# Fitting an antibody to primosomal replication protein N

How do you grip a surface where greasy side chains, exposed backbone and positive charges sit side by side? Covering the nonpolar parts helps, but every polar group stripped of water needs a new partner. That is our problem at this site on primosomal replication protein N, from Pseudomonadota.

Here is the target: MNRMVLQAAVIERGAMRYTPAGLPALDLRLEHESTVTEAGHPRKLRLELKAVVIGPLAQRVNQVELGVPQQFAGFLASQRNGRGVVLHITELL

Here is our starting antibody Fv: VH: EVTLKESGPALVKPTQTLTLTCTFSGFLIEEADIGVGWIRQPPGKALEWLANIASDDLKFYNPSLKNRLTISKDTSKNQVVLTMTNMDPVDTATYYCARFSEFEETVWGQGTMVTVSS VL: DIQMTQSPSSLSASVGDRVTITCLASEDIKDELAWYQQKPGKAPKLLIYAADDLQSGVPSRFSGSGSGTDYTLTISSLQPEDFATYYCQQTSKPWLTFGGGTKVEIK

Predicted structure:
């Protein structure tokens, strides 16, 4: 199982591009803040995360208001160049 | 291992329609961000992209040839088919199919030579 | 429609030389550019993707650079096996346009 749900704001959004296969794609940087419970104690956390949307959903994500929290769902994968992790967004919840 | 192989006639007469089949293995055409495309190369000349087909039946054609090209897929047979109408001797070329992906390397078939002459 | 202008169309060089090949796009392609090597009678082989990312298994003497509309492939020390034709390809739009090619010949 590799499914992630994250409430985050888009803080950077690239221009619409196309993959080598011809699908629309959009590169994003997301920002998340929350307080969670870890080992029975509250933990404040802040996260910036690279994300990508590939396919028809890219058009909808291209219209998302910057800086406004939205719920995103998708999966985590390694970047092709091996330099980190990226969230592949598959749903707007 | 990903492989692709082109098949079709080696000789076509002017005005006829060329049909080429790309048979592949090691991937499914319906996988996310997978495309299969056709590229040709006339003898001693540059590569020319012809068409791509991807998941969700998304298709793109070289604008200079779009009225002559049709690309389709048969997912059950692991095949992509290109047809090109009204062939002319200038269309003599090696025709390649290739798999394109954002996240995996491009893989090419070996190519098939198509000669257009009387 | 994006045009890719590749130069030079051919060049001659000696083993050990530094070779550069230029590719100009008719509009900003945002580093969505690949470089291919093709030897006679064979399918093209990917060298560089995303303008400067080296494909696995490709020797480090190959490198890519550039941004916007101007891109360069460099071979830092030409080897006998690098005698080939090189093509750039834009991957910014779904109609994957190739450059006209550069034939590299060994003197």
């Amino acid at each position: 199982m590799n499914r992630m749900v994250l409430q985050a704001a888009v803080i950077e959004r690239g221009a619409m591009r196309y993959t080598p296969a011809g699908l629309p794609a959009l590169d994003l940087r997301l920002e998340h803040e929350s307080t969670v419970t870890e080992a029975g104690h509250p933990r404040k956390l802040r996260l910036e995360l690279k994300a990508v949307v590939i396919g028809p959903l890219a058009q909808r994500v291209n219209q998302v208001e910057l800086g406004v929290p939205q719920q995103f769902a998708g999966f985590l994968a390694s970047q092709r160049n091996g330099r980190g992790v990226v969230l592949h967004i598959t749903e707007l919840l | 291992e990903v492989t692709l192989k082109e098949s079709g006639p080696a000789l076509v007469k002017p005005t006829q329609t060329l049909t080429l089949t790309c048979t592949f293995s090691g991937f499914l055409i319906e996988e996310a961000d997978i495309g299969v495309g056709w590229i040709r190369q006339p003898p001693g000349k540059a590569l020319e992209w012809l068409a791509n087909i991807a998941s969700d039946d998304l298709k793109f054609y070289n604008p200079s040839l779009k009225n002559r090209l049709t690309i389709s897929k048969d997912t059950s047979k692991n095949q992509v088919v290109l047809t090109m109408t009204n062939m002319d001797p200038v269309d003599t070329a090696t025709y390649y199919c290739a798999r394109f992906s954002e996240f995996e390397e491009t893989v090419w078939g070996q190519g098939t030579m198509v000669t257009v002459s009387s | 429609d994006i045009q890719m202008t590749q130069s030079p169309s051919s060049l001659s060089a000696s083993v050990g030389d530094r070779v550069t090949i230029t590719c100009l796009a008719s509009e900003d392609i945002k580093d969505e550019l690949a470089w291919y090597q093709q030897k006679p009678g064979k399918a093209p082989k990917l060298l560089i993707y995303a303008a400067d990312d080296l494909q696995s298994g490709v020797p480090s003497r190959f490198s890519g650079s550039g941004s916007g509309t101007d891109y360069t492939l460099t071979i830092s020390s030409l080897q006998p096996e690098d005698f080939a034709t090189y093509y750039c390809q834009q991957t910014s739009k779904p109609w994957l346009t190739f450059g006209g090619g550069t034939k590299v010949e060994i003197k």

Every structure and binding effect we discuss is computed rather than measured. Numbering runs sequentially along each chain, and antibody residues carry the label VH or VL.

The site centres on target residues R17 to L23, two stretches of strand joined by a loop at P20, A21 and G22. Target I54, H88 and R80 offer further holds. Each mutant is made from, and compared with, the best design so far, which we call the working design.

## 1. VH 103

We begin with F to Y at position 103 of VH, in CDR-H3, where the ring rests against target I54 and H88. The prediction, in summary, is a neutral change. Tyrosine keeps both contacts, so its hydroxyl seems tolerated without adding anything. We keep phenylalanine.

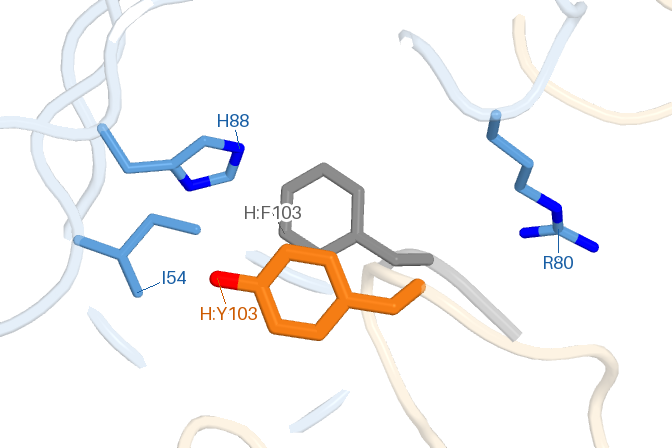
F to Y at VH position 103 near target I54, R80 and H88, with the old side chain gray, the new one orange and target residues blue. Each close-up shows one of several predicted models, with close polar atoms joined by dashes; the description keeps to bonds found in a majority of the models.

## 2. VH 31 and 101

Next come two VH substitutions, E to G at position 31 and S to A at position 101. The glutamate has no lasting target contact, while the serine grazes target P20 and R80. If both were made, predicted binding would be compromised, so we leave them.

The mutant cannot be placed reliably on the target. Glycine may loosen CDR-H1, or the serine hydroxyl may help shape CDR-H3.

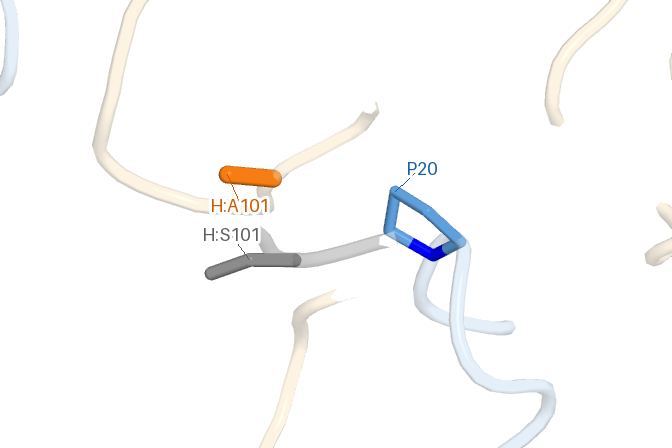
S to A at VH position 101, with target P20.

## 3. VH 34, 52 and 54

Now VH takes I to M at position 34, N to V at position 52 and A to L at position 54. The asparagine hydrogen-bonds to the backbone of target P20. The isoleucine and alanine brush target A21, and the alanine also brushes L23. In predicted binding, this is a large step backward from the working design.

No dependable complex emerges. Valine cannot supply the asparagine's hydrogen bond, which makes it a suspect, though the three effects cannot be separated.

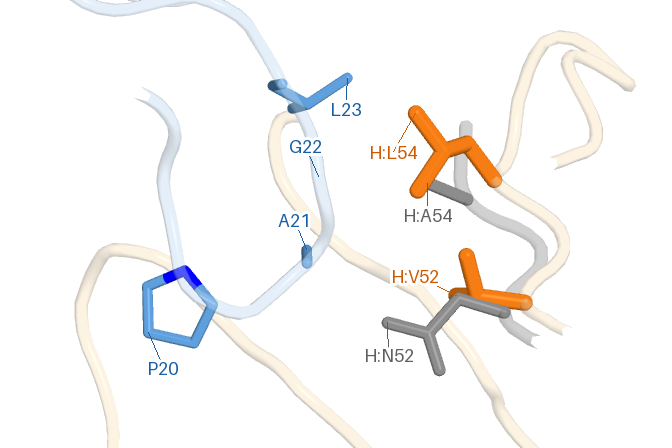
A to L at VH position 54 and N to V at VH position 52, overlaid on the earlier pose with target P20, A21, G22 and L23.

## 4. VH 58 and 103, VL 93

Consider L to E at position 58 and F to Y at position 103 of VH, with K to S at position 93 of VL. On the target, the leucine meets L23, the phenylalanine meets I54 and H88, and the lysine skims Y18. Should these be adopted, we expect the target to be held more weakly.

The binding geometry is uncertain. Since tyrosine alone is neutral, suspicion falls on the others, particularly a carboxylate beside nonpolar target L23.

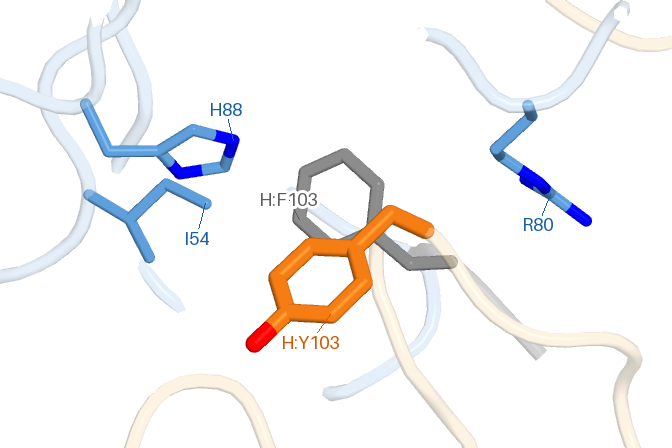
F to Y at VH position 103, with target I54, R80 and H88.

## 5. VH 60, VL 91 and 92

This mutant combines F to I at position 60 of VH, against target G22, with T to D at position 91 and S to F at position 92 of VL. Both original CDR-L3 residues lightly touch target Y18, and the serine just reaches R17. Judged against the working design, the trio confers improved predicted binding, and we carry it forward.

VH I60 still covers target G22, and VL D91 now meets target P20. VL F92 lies against target R17 and forms a backbone-to-backbone hydrogen bond with Y18. Aromatic rings suit arginine's long, flat-ended side chain, so closer CDR-L3 packing is a plausible cause, although no substitution is tested alone.

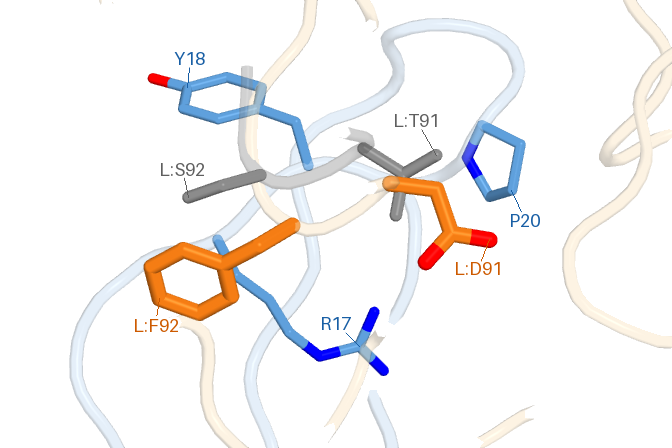
S to F at VL position 92 and T to D at VL position 91, with target R17, Y18 and P20.

## 6. VH 104

Try E to A at position 104 of VH, where the glutamate grazes target R80. This leaves the antibody a weaker binder in the prediction, so glutamate stays. Alanine keeps the same faint contact, which explains little. Perhaps the negative charge attracts the arginine from a distance.

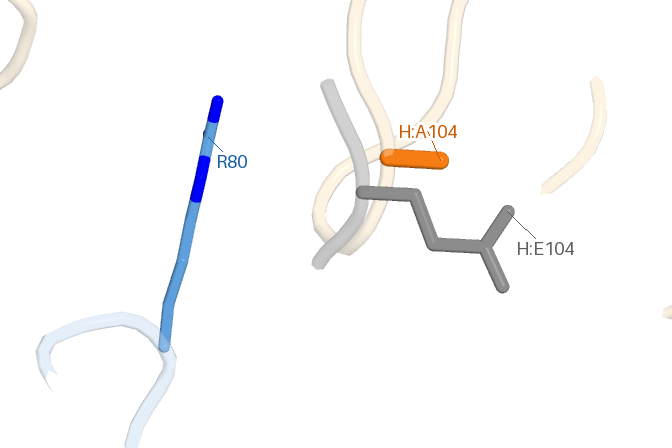
E to A at VH position 104, with target R80.

## 7. VH 35

What about G to R at position 35 of VH, just touching target A21? In summary, we have a major predicted setback. There is no trustworthy structure to inspect, but a long, charged side chain probably finds no room so near the target's loop.

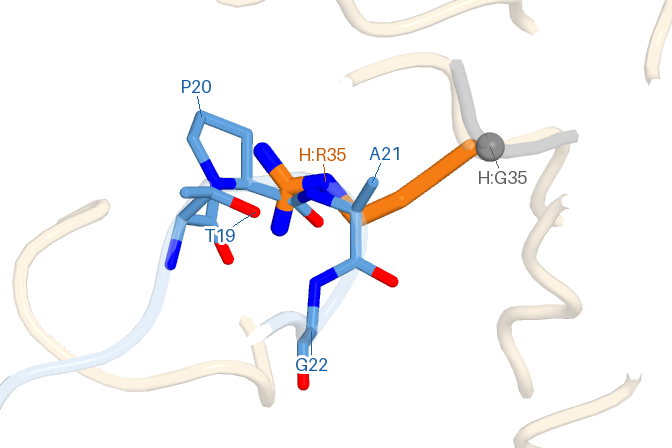
G to R at VH position 35, overlaid on the earlier pose with target T19, P20, A21 and G22.

## 8. VH 58 and 103

We return to L to E at position 58 and F to Y at position 103 of VH. The leucine currently covers target G22 and L23, and the phenylalanine covers I54 and H88. If this pair were introduced, modelled binding would be severely compromised.

The mutant finds no convincing placement. VL K93 is untouched this time, and tyrosine is neutral in the starting design, so charge against a nonpolar patch becomes the likelier explanation.

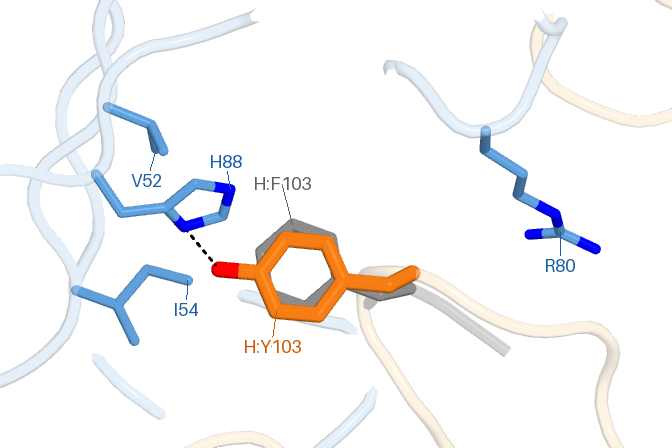
F to Y at VH position 103, with target V52, I54, R80 and H88.

## 9. VH 56 and 105, VL 94

Here we make D to N at position 56 and E to I at position 105 of VH, plus P to K at position 94 of VL. The aspartate has no regular target partner, the glutamate skims target R80, and the proline sits against target Y18. For computed binding, this is a long step backward.

The new contacts are unknown. Proline pairs well with aromatic rings and stiffens loops, so losing it could hurt, as could adding net positive charge near an arginine-bearing site.

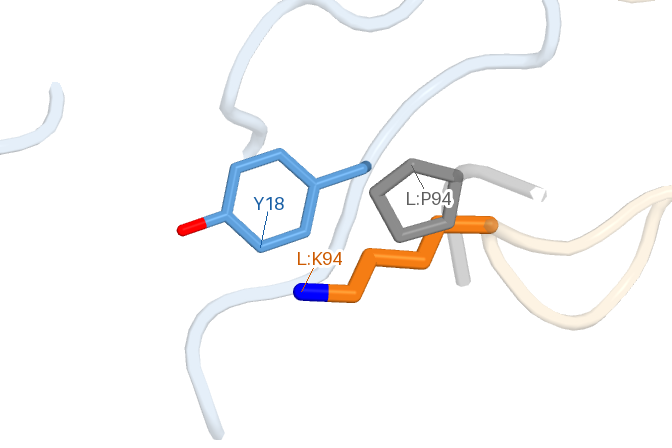
P to K at VL position 94, with target Y18.

## 10. VH 101 and 103

Now pair S to A at position 101 with F to Y at position 103 in VH. The serine brushes target P20, and the phenylalanine contacts target I54 and H88. Should we adopt both, the predicted grip will weaken.

No reliable arrangement appears. Both mutants with this alanine do worse, hinting that the serine matters more than its light contact suggests.

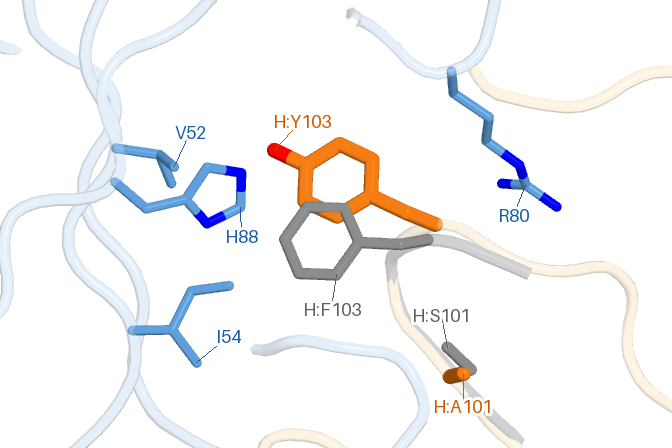
F to Y at VH position 103 and S to A at VH position 101, with target V52, I54, R80 and H88.

## 11. VH 32 and 54

Take A to F at position 32 and A to L at position 54 of VH. The first alanine has no persistent target contact, and the second just reaches target A21. Against the working design, the pair confers better computed binding, and both go forward.

VH F32 settles against target L23 and I54, while VH L54 covers target A21 and L23. VH D33 regains a hydrogen bond to target T19 seen at the start and presses on T19 and L23, though VH L58 loses its close contact with that leucine. Burying more nonpolar surface probably explains the gain. Notice that VH L54 also occurs in mutant 3: a losing combination can contain a usable substitution.

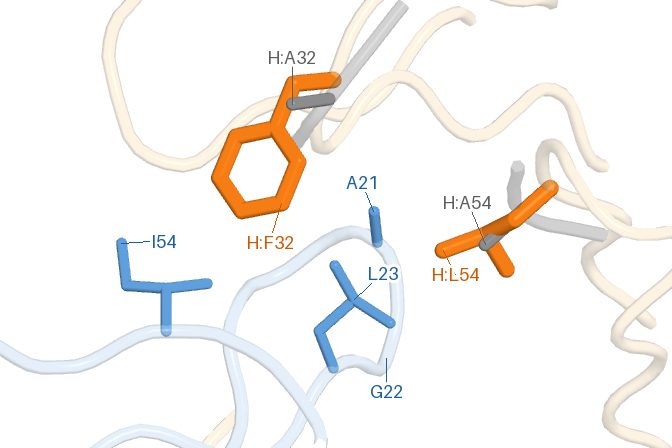
A to L at VH position 54 and A to F at VH position 32, with target A21, G22, L23 and I54.

## 12. VH 101

Next is S to D at position 101 of VH, where serine lightly touches target P20 and R80. The substitution leaves us a weaker predicted binder, so serine stays.

Aspartate brushes only P20. VH D33 and VH E102 gain contact with target I54, but VL D91 lets go of target P20, and VL D53 loses its packing with target N81 and its salt bridge to R83. The extra charge seems to shift the interface at the expense of VL.

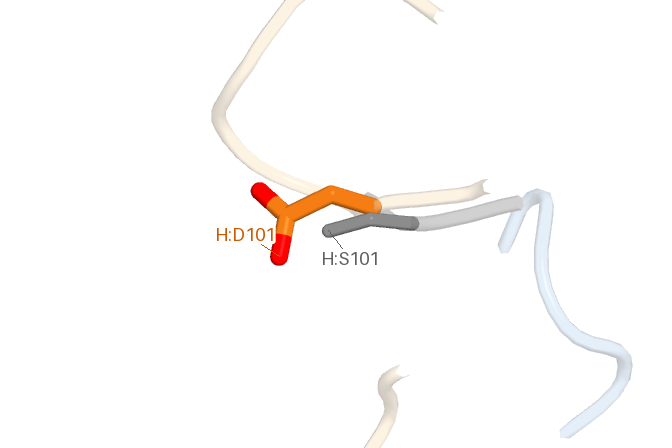
S to D at VH position 101, with no target residue near enough to draw.

## 13. VL 32

Now we reverse a charge in CDR-L1: E to R at position 32 of VL. The glutamate lies against target R17 and forms a salt bridge with it, while also sitting near negatively charged target D27. The summary is a predicted improvement, and arginine joins the working design.

VL R32 still lies against target R17 despite their like charges, and VL F92 gains contact with target A15. Arginines can stack, and relief of repulsion from D27, together with the added packing, may outweigh the lost salt bridge.

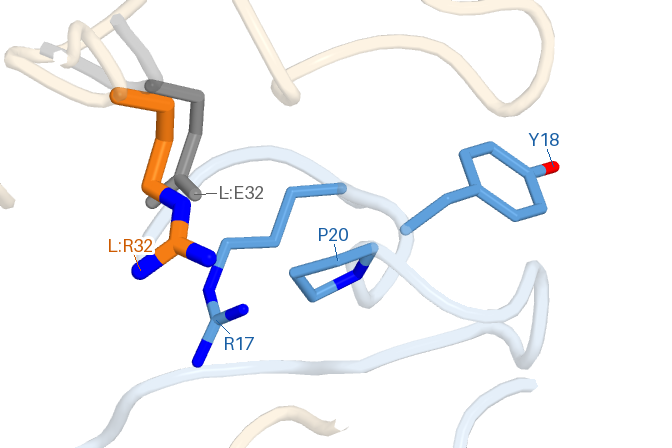
E to R at VL position 32, with target R17, Y18 and P20.

## 14. VH 52, VL 32

This mutant has N to F at position 52 of VH and R to L at position 32 of VL. The asparagine hydrogen-bonds to the backbone of target P20 and A21, and the arginine flanks target R17. If both were made, we would expect binding to be badly compromised.

We get no credible pose. As in mutant 3, a nonpolar replacement for VH N52 may leave target backbone unpartnered, though neither mutant isolates that effect.

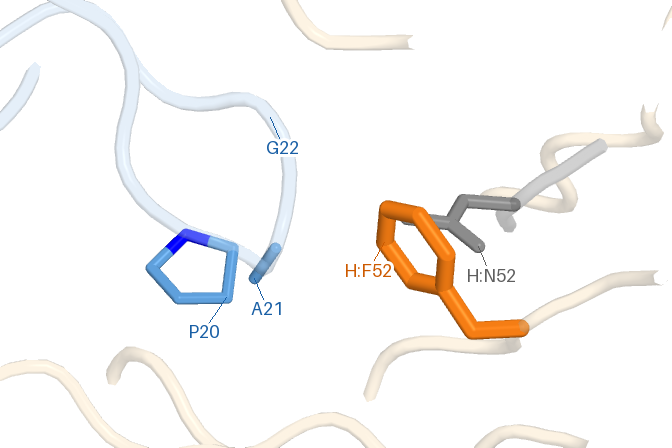
N to F at VH position 52, with target P20, A21 and G22.

## 15. VH 32 and 58, VL 32

Here come three tryptophans: F to W at position 32 and L to W at position 58 of VH, and R to W at position 32 of VL. On the target, the phenylalanine covers L23 and I54, the leucine grazes L23, and the arginine meets R17. In modelled binding, this falls far behind the working design.

VH W32 keeps target I54 but trades L23 for F75, VH W58 finds no stable contact, and VL W32 rests on target R17. Elsewhere, VL D53 releases target N81 and VL Q55 loses its hydrogen bond to target R80. The added bulk may unseat CDR-L2.

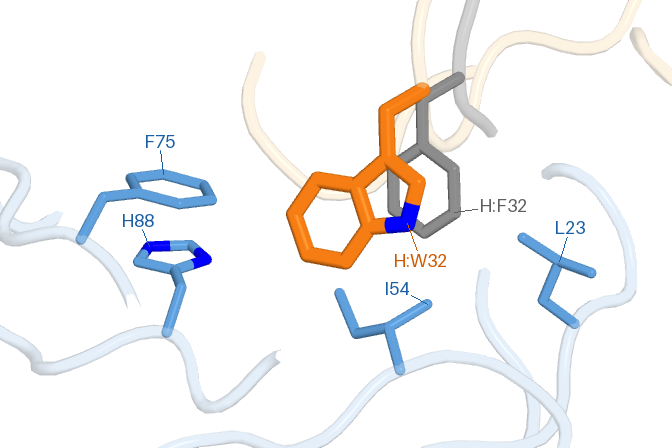
F to W at VH position 32, with target L23, I54, F75 and H88.

## 16. VH 105, VL 53 and 93

We combine E to I at position 105 of VH with D to N at position 53 and K to S at position 93 of VL. The aspartate nestles against target N81 and hydrogen-bonds to it, while the glutamate and lysine skim target R80 and Y18, respectively. Should these be adopted, the target is predicted to be held far more weakly.

The complex is too uncertain to read. Removing two acids near the target's R80 loop may cost electrostatic attraction.

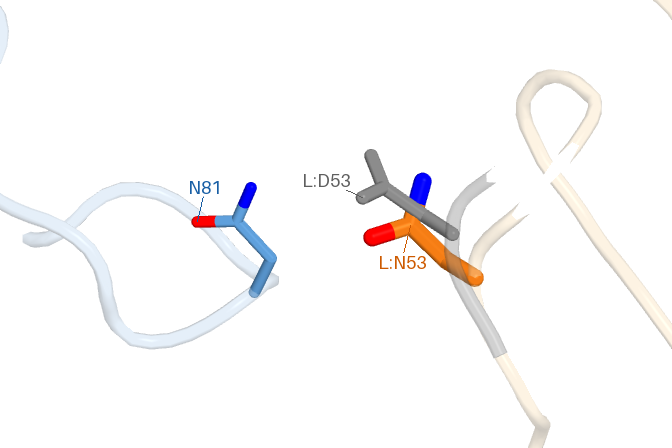
D to N at VL position 53, with target N81.

## 17. VH 35, VL 49 and 92

Consider G to P at position 35 of VH, with Y to M at position 49 and F to W at position 92 of VL. The glycine brushes target A21. The framework tyrosine contacts target R80 and hydrogen-bonds to the N81 backbone, and the phenylalanine covers target A15 and R17 while its backbone pairs with Y18. Judged against the working design, these confer sharply diminished predicted binding.

Without a reliable structure, we can only suggest causes: proline may distort the backbone, methionine lacks the tyrosine's hydroxyl, and tryptophan may crowd its neighbours.

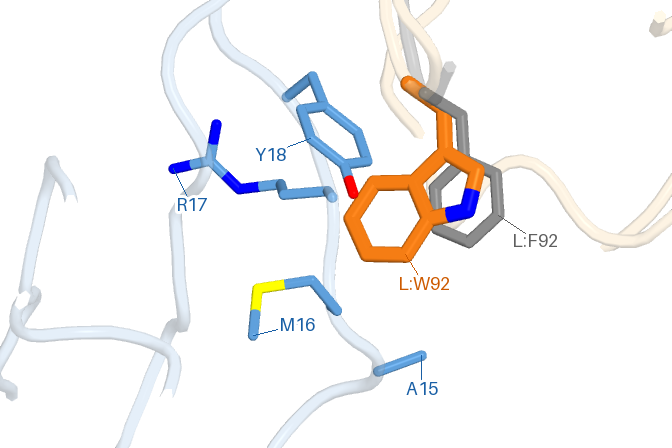
F to W at VL position 92, overlaid on the earlier pose with target A15, M16, R17 and Y18.

## What this target asks of a binder

Our best design is mutant 13, which also carries the substitutions from mutants 5 and 11. It is predicted to bind far better than the start, with a confidently modelled interface.

Here is its sequence: VH: EVTLKESGPALVKPTQTLTLTCTFSGFLIEEFDIGVGWIRQPPGKALEWLANILSDDLKIYNPSLKNRLTISKDTSKNQVVLTMTNMDPVDTATYYCARFSEFEETVWGQGTMVTVSS VL: DIQMTQSPSSLSASVGDRVTITCLASEDIKDRLAWYQQKPGKAPKLLIYAADDLQSGVPSRFSGSGSGTDYTLTISSLQPEDFATYYCQQDFKPWLTFGGGTKVEIK

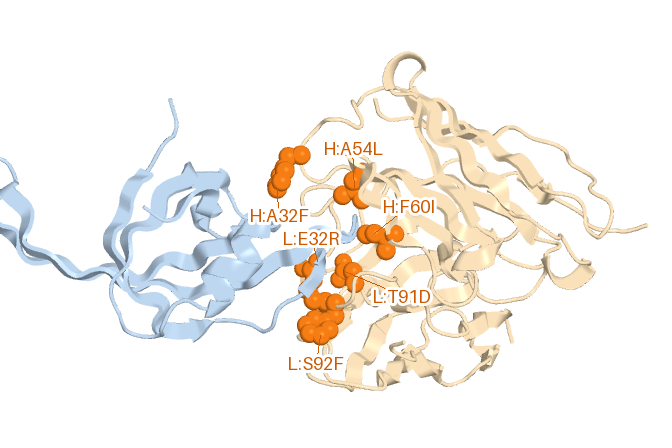
The final complex, with the target pale blue, the antibody pale orange and side chains that differ from the start as orange spheres.

Around the target's central loop, the predictions favor compact hydrogen-bonding groups: VH N52 for the backbone of P20 and A21, and VH D33 for T19. VH F100, VH I60 and VL D91 enclose that loop, with small residues at VH G35 and VH S101. Over target L23, I54 and H88, they favor the nonpolar cover of VH F32, VH L54 and VH F103, where tyrosine alone also serves.

Target R17 is best met by an acid at VH E102, a ring at VL F92 and, unexpectedly, arginine at VL position 32, while VL P94 rests on target Y18. Target R80 and N81 take polar partners in VL Y49, VL D53 and VL Q55, with acidic VH E104 nearby.

The predictions argue directly against arginine at VH 35, aspartate at VH 101 and alanine at VH 104. With less certainty, because the substitutions come in groups, they discourage a nonpolar residue at VH 52, an acid at VH 58, several tryptophans at once and the loss of acids near target R80. Overall, they favor covering more nonpolar surface while keeping the hydrogen bonds around it intact.